Scientist: The site I keep looking at has a leucine on a target helix, a greasy side chain among glutamines and an aspartate. The target is a bacterial integron gene cassette protein: MRFKRATATEERLKRLARSIESLAGRDAAQIREAERMSALRGSAAAELHASCADFVGSVNRLLSKPLVELGPAEFLPASFRDPGNNVFQINFSGRMLHMEFRATDTLTSTDDFRIPYIIEGKIRCLNQQMLDQVLIPETLLFCCLESGGYTWLTFDPRIHRVTPFDREFLVVVMERLV

The starting design is a 70-residue minibinder: MNEKIIAKVRRILKNILPDSDAEEIIEKAKRKGLDSREEIIEFIKKELEKYEKENGGIDFKMLYRALERL

Predicted complex (target, then binder):
Amino acid sequence: MRFKRATATEERLKRLARSIESLAGRDAAQIREAERMSALRGSAAAELHASCADFVGSVNRLLSKPLVELGPAEFLPASFRDPGNNVFQINFSGRMLHMEFRATDTLTSTDDFRIPYIIEGKIRCLNQQMLDQVLIPETLLFCCLESGGYTWLTFDPRIHRVTPFDREFLVVVMERLV
Amino acid sequence: MNEKIIAKVRRILKNILPDSDAEEIIEKAKRKGLDSREEIIEFIKKELEKYEKENGGIDFKMLYRALERL
Repeated sequence: MRFKRATATEERLKRLARSIESLAGRDAAQIREAERMSALRGSAAAELHASCADFVGSVNRLLSKPLVELGPAEFLPASFRDPGNNVFQINFSGRMLHMEFRATDTLTSTDDFRIPYIIEGKIRCLNQQMLDQVLIPETLLFCCLESGGYTWLTFDPRIHRVTPFDREFLVVVMERLV
Repeated sequence: MNEKIIAKVRRILKNILPDSDAEEIIEKAKRKGLDSREEIIEFIKKELEKYEKENGGIDFKMLYRALERL
């Protein structure tokens, strides 16, 4: 009787040890995945900034002096805030393209926008007279997962139109501001 | 005046800041119990200076101009 009870306790200890190791392994994998996602979001935000900087640079090279300004002037993957908000702005002649974005869960989507995204944001175009207005139109901004990486998409919920965030998008937006 | 100024400040801030950042600044002003237009605007300017530092030189020239006209 005592021998059988001691053997049963040892088997319970062995199962407990395996369970503890399994929990530790899942925790380690969870940490590695979180670190990978954090790096991916930082890289995506830095690429978004680089796209804005390339656009601003291209416009300024066509001007007699650099009249278009990107804020912040520098942005690295480590500059990405999570938790919290991130803001980019393109400024010229009392006009602003305002961009704000933040980290979300990787499986997030909505009824209107079904593509999974890891960063969500908004784009506003405004001038000095619009700053005290209640309803300024917004375009939504998403960093969406795709195989092996990410892509930046814009979404207009009023007409359900998805377009890439690229140079052509920025040209169209800037033309409407002028 | 107090409620009117706060509402106008909130509107201006939300157009150029993320909503949560704008509301945080407004809540700080309310906790301070600021009553006059001048006290509220001065406090908001100080909070924007902190925000500017934290966000790598975001230009708030348009915000400051709008606040001065309140």

Colleague: That is target Leu131, and binder Asn15, Ile16, Met62 and Ala66 all rest against it. Every structure and binding effect here, however believable, is computed rather than measured.

Scientist: I need a binder at least as good as the start. Does the I58L/D59I variant clear that bar?

Colleague: Yes, it is predicted to surpass it, and becomes the baseline. Binder Asp59, in helix 4, sits near the like charge of target Glu69, whereas Ile59 packs against that residue. In the preceding loop, Leu58 keeps the contacts with target Gly71, Pro72 and Val87 but leaves Gln89, which gains a hydrogen bond from the binder's Ile16 backbone. Relieving repulsion plausibly helps, though neither mutation is tested alone.

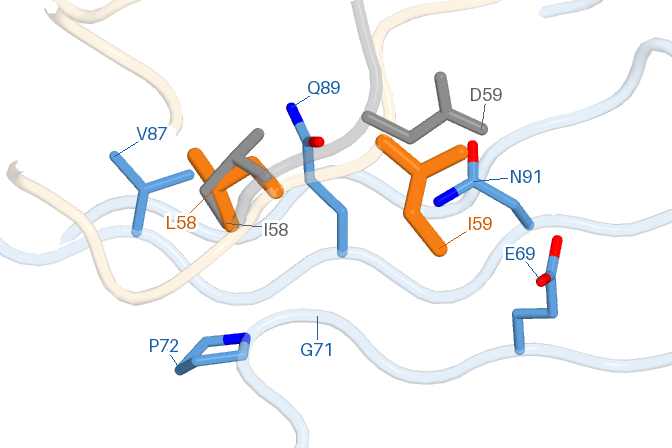
I58L/D59I near target Glu69, Gly71, Pro72 and Val87, with old side chains gray, new ones orange and target residues blue. In every panel, a dashed line is a polar contact in that particular model; only those that persist from model to model count as bonds in the text.

Scientist: Is binding lost with I59V/R65L?

Colleague: Yes, predicted binding declines sharply. The shorter Val59 gives up the packing on target Glu69 and only grazes Gln89, Asn91 and Met96. Further along helix 4, Arg65 hydrogen-bonds to target Gln128, which a leucine side chain cannot do. Either loss could matter.

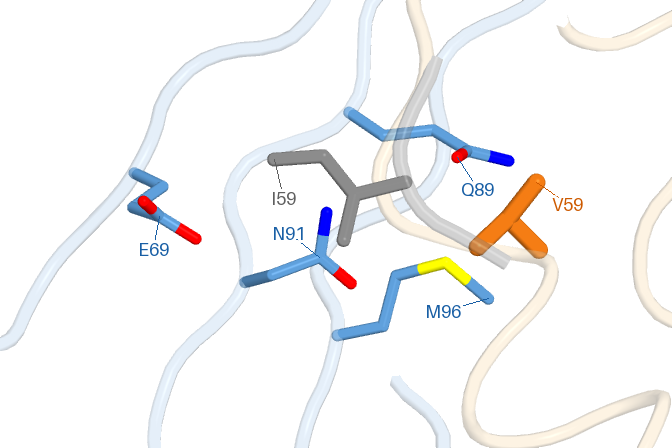
I59V with target Glu69, Gln89, Asn91 and Met96.

Scientist: Is P18N/M62Q deleterious to binding?

Colleague: Yes, strongly so in the predictions, which find no reliable pose. In the baseline, binder loop residue Pro18 lies against target Asn85, Val87 and Glu100, while Met62 nestles among Gly94, Arg95, Met96, Leu126, Asn127, Gln128 and Leu131. Both mutations put polar amides where nonpolar side chains pack, a likely cost.

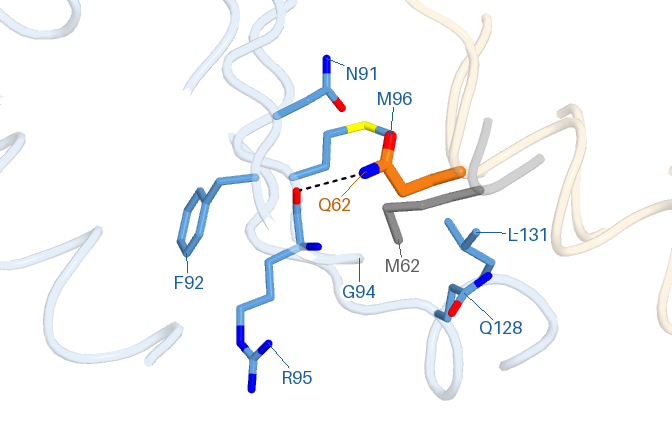
M62Q with target Gly94, Met96, Gln128 and Leu131.

Scientist: Does M62L/R65N at least match the baseline?

Colleague: No, it is predicted to fall short. Asn65 still hydrogen-bonds to target Gln128. Leu62 keeps much of the methionine's packing but misses target Leu126 and Asn127, and binder Ile16 loses Leu126 and Leu131. A branched leucine may fill this pocket less well than a long, flexible methionine.

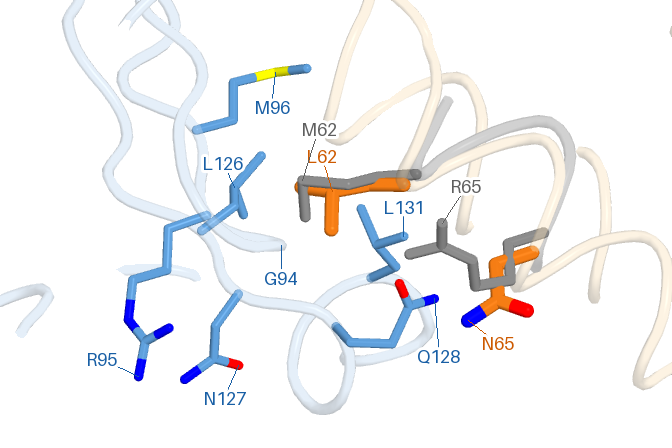
M62L/R65N with target Met96, Leu126, Asn127, Gln128 and Leu131.

Scientist: Does N55M/L58Y cost us binding?

Colleague: Yes, the predicted decline is steep, and the pose becomes uncertain. Methionine cannot reproduce the hydrogen bond from binder Asn55, in helix 3, to target Arg81. Tyrosine may also be too bulky where Leu58 lies against target Gly71 and Pro72.

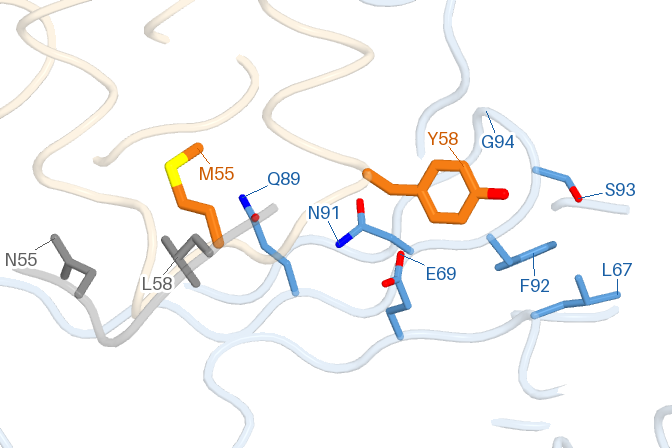
N55M/L58Y laid onto the earlier design's pose, near target Glu69, Gln89 and Asn91.

Scientist: Is I12V/I16D harmful?

Colleague: Yes, it is modelled as very harmful, with no dependable placement. Both positions are in helix 1, where Ile12 touches target Asp132 and Ile16 packs on Met96, Leu126 and Leu131. Valine trims the first, and aspartate brings a charge to the second's greasy surroundings, which is probably costly.

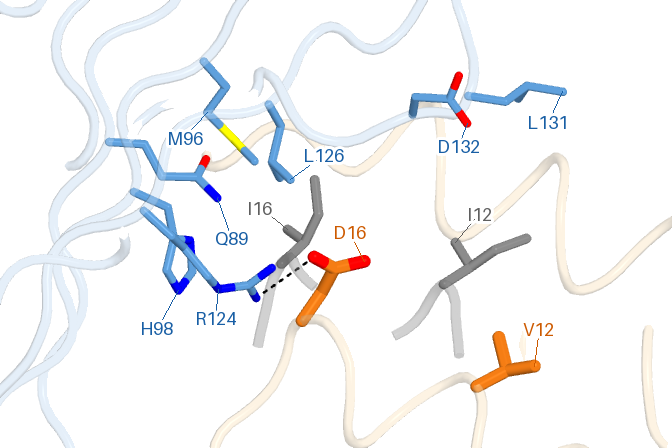
I12V/I16D with target Met96, Leu126, Leu131 and Asp132.

Scientist: Does I12G/S20N reach the baseline's level?

Colleague: No, it is predicted to fall far below, without a convincing pose. Glycine removes the side chain that meets target Asp132 and tends to loosen helices. In helix 2, Ser20 hydrogen-bonds to target Asn85, and the longer asparagine may not suit that spacing.

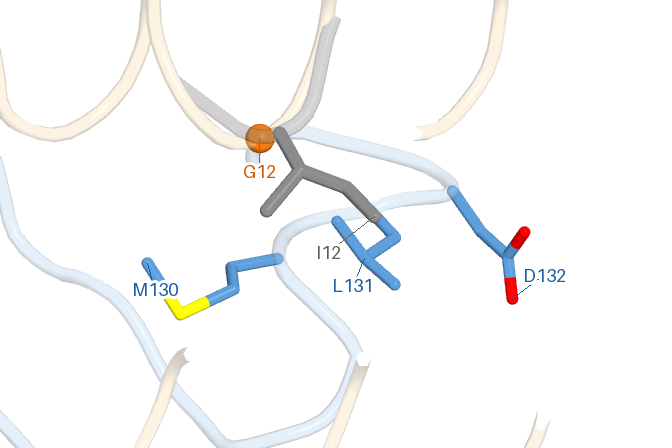
I12G with target Met130, Leu131 and Asp132.

Scientist: Is binding lost with R11L/R65Y?

Colleague: Yes, predicted binding declines. Leu11, in helix 1, keeps the arginine's packing on target Asp132, Gln133 and Val134 and adds Leu135. Tyr65 moves its hydrogen bond from target Gln128 to Gln129, and binder Lys8 gains a salt bridge with Asp132. But binder Asn15 loses its bond to the target's Gln133 backbone, and Ile16 its bond to Gln89. The new contacts apparently do not compensate.

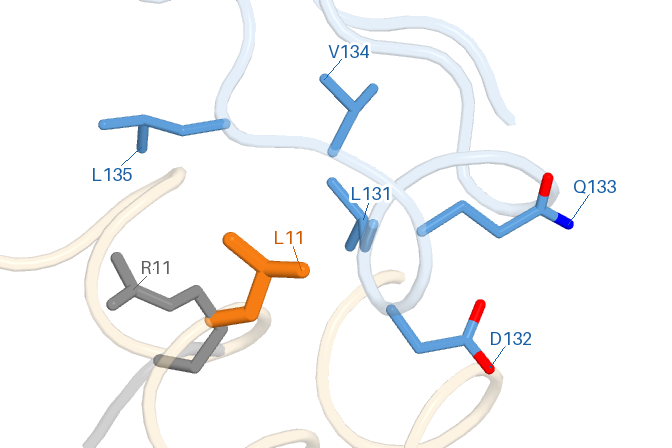
R11L with target Asp132, Gln133, Val134 and Leu135.

Scientist: Is L17F/E54S deleterious?

Colleague: Yes, severely in the predictions, and no pose is trustworthy. Binder loop residue Leu17 only brushes target His98, Glu100 and Arg124, and Glu54 in helix 3 bonds to target Arg81 through its backbone, which serine also has. These contacts don't explain the result.

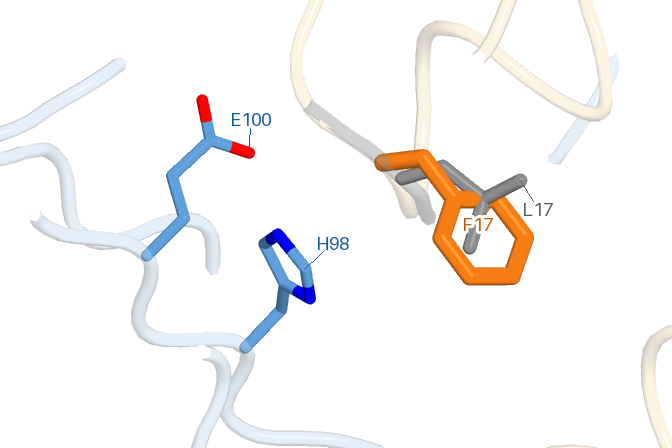
L17F laid onto the earlier design's pose, beside target His98 and Glu100.

Scientist: Does S20K/I59V clear the bar?

Colleague: No, it is expected to miss by a wide margin. Lys20 loses the serine's hydrogen bond to target Asn85, and binder Asp21 lets go of that residue too. Val59 again fails to pack on target Glu69. Both variants carrying it fare poorly, though each has a second mutation.

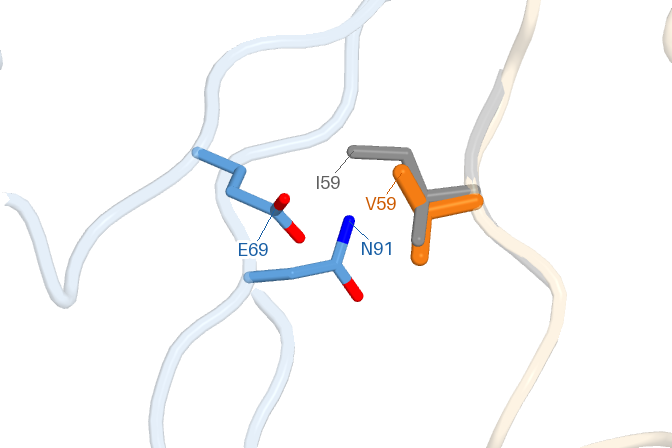
I59V with target Glu69 and Asn91.

Scientist: Do we lose binding with L48I/F60K?

Colleague: No, predicted binding is gained, and this becomes the baseline. Position 48, in helix 3, has no lasting target contact either way. Phe60, in helix 4, only skims target Gln89, and Lys60 makes no persistent contact. Elsewhere, binder Ile12 gains target Leu131, Leu58 gains Glu69, and the Leu17 backbone bonds to Arg124, while Ile16 loses His98, Leu126 and Leu131. I infer an indirect effect, perhaps from how the helices settle.

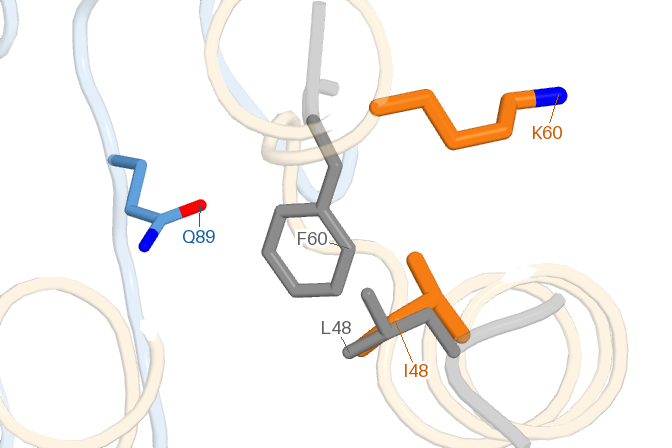
L48I/F60K with target Gln89.

Scientist: Is L58Y/R69T detrimental?

Colleague: Yes, the predicted harm is large. Binder Leu58 now packs on target Glu69, Leu70, Gly71 and Asn91. Tyrosine keeps the backbone hydrogen bonds to Gln89 and Asn91 but none of that packing, again suggesting a poor fit for the ring. Binder Arg69 hardly reaches target Gln128, so Thr69 gives up little directly. Binder Met62 also loses its backbone bond to Gln128.

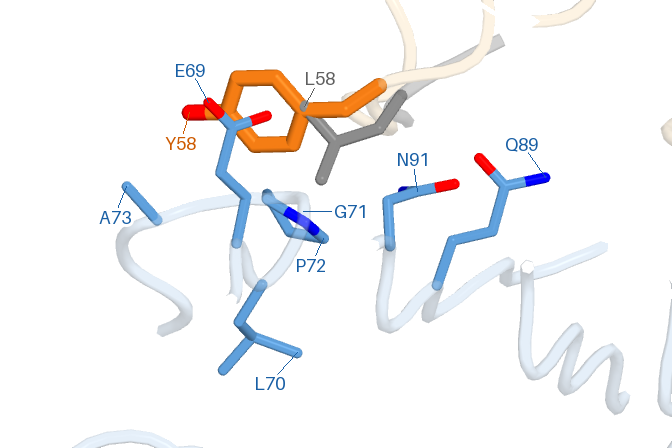
L58Y with target Glu69, Leu70, Gly71, Gln89 and Asn91.

Scientist: Is R11K/M62A at least as good as the baseline?

Colleague: No, it is predicted to fall far short. Arg11 packs on target Asp132 and Val134 and hydrogen-bonds to the Gln133 backbone. Lysine keeps the charge but holds none of these, so charge alone seems insufficient. Ala62 touches only target Gln128, leaving the methionine's pocket largely vacant.

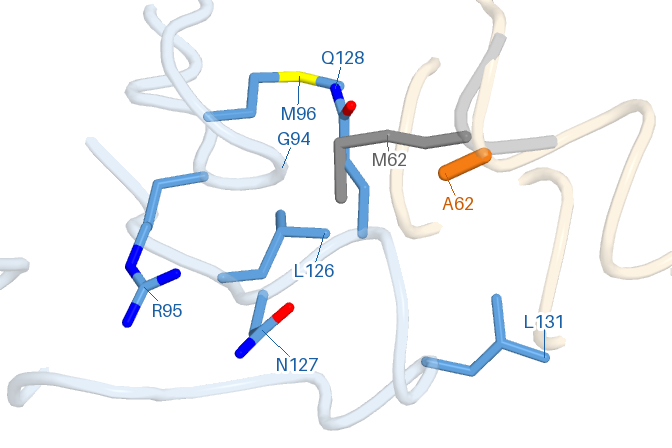
M62A with target Gly94, Met96, Gln128 and Leu131.

Scientist: Is binding lost with G57Y/R65Y?

Colleague: Yes, computed binding declines. Tyr57 packs on target Val87, where the loop glycine makes little contact, and Tyr65 adds target Gln129 to Gln128. However, binder Lys14 and Asn15 lose their backbone bonds to target Arg124, and Ile16 trades Met96 for Leu131. The rings may add packing at the price of shifting helix 1.

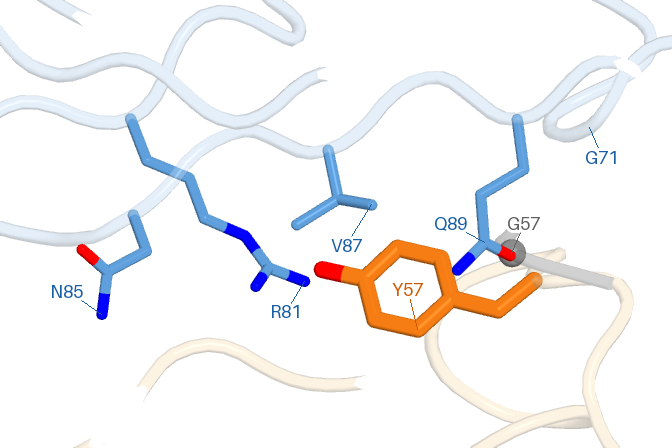
G57Y with target Gly71, Val87 and Gln89.

Scientist: Is I16T/D19N deleterious?

Colleague: Yes, heavily so in the predictions, with no settled pose. Binder Asp19, in helix 2, has only a faint contact with target Glu100. I suspect Thr16 more, since it is smaller and more polar than the isoleucine that packs on target Met96.

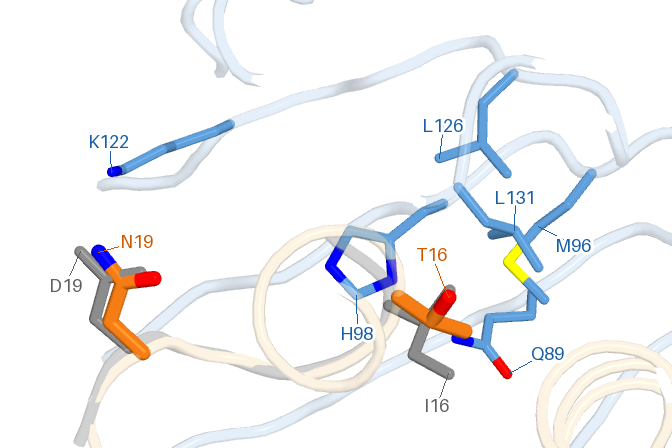
I16T/D19N laid onto the earlier design's pose, near target Gln89, Met96 and His98.

Scientist: Does R11Y/I16M meet the bar?

Colleague: No, it is predicted to fall well short, and the pose is again unreliable. Tyrosine replaces the arginine that bonds to the target's Gln133 backbone. Methionine keeps position 16 nonpolar beside target Met96 but lacks isoleucine's branching, so shape may matter there, though Tyr11 could equally be responsible.

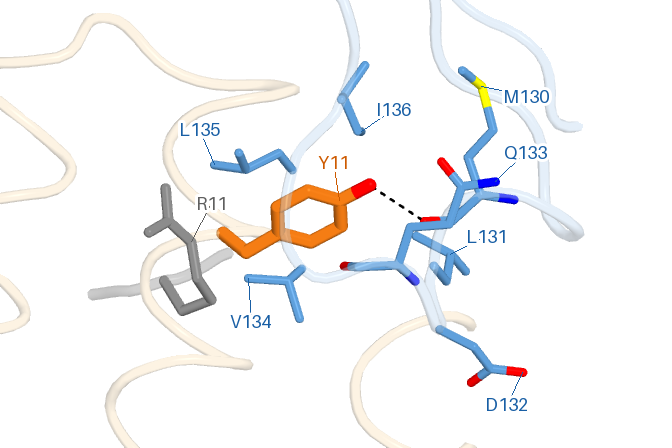
R11Y with target Asp132, Gln133 and Val134.

Scientist: Which design is best overall?

Colleague: The one carrying L48I/I58L/D59I/F60K, predicted to bind far better than the start, with a confidently modelled interface: MNEKIIAKVRRILKNILPDSDAEEIIEKAKRKGLDSREEIIEFIKKEIEKYEKENGGLIKKMLYRALERL

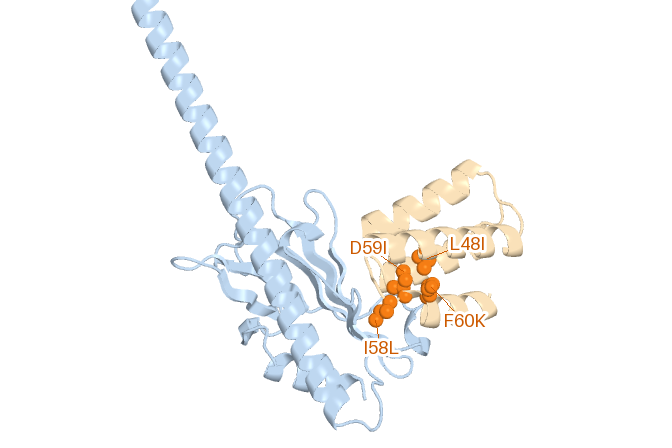
The final complex, with the target pale blue, the binder pale orange and side chains that differ from the start as orange spheres.

Scientist: So what does this target want from a binder?

Colleague: The predictions favor nonpolar side chains of particular shapes: Met62 in the pocket by target Met96 and Leu131, Ile16 on Met96, Ile12 by Leu131 and Asp132, Pro18 on Val87, and Leu58 along Glu69 to Gly71. Near target Glu69 they favor isoleucine over aspartate or valine at binder position 59, and binder Lys61 supplies a salt bridge.

Around that packing they favor polar partners: binder Arg11 and Asn15 for the target backbone at Gln133, Ser20 and Asp21 for Asn85, Asn55 for Arg81, and Arg65 against Gln128. The binder backbone also bonds to target Gln89, Asn91 and Arg124, and Ile48 with Lys60 seems to help indirectly.

Because the mutations come in pairs, individual assignments remain inferences. Still, the predictions argue against shrinking position 12, making 16 or 62 smaller or polar, and putting tyrosine at 11, 57, 58 or 65.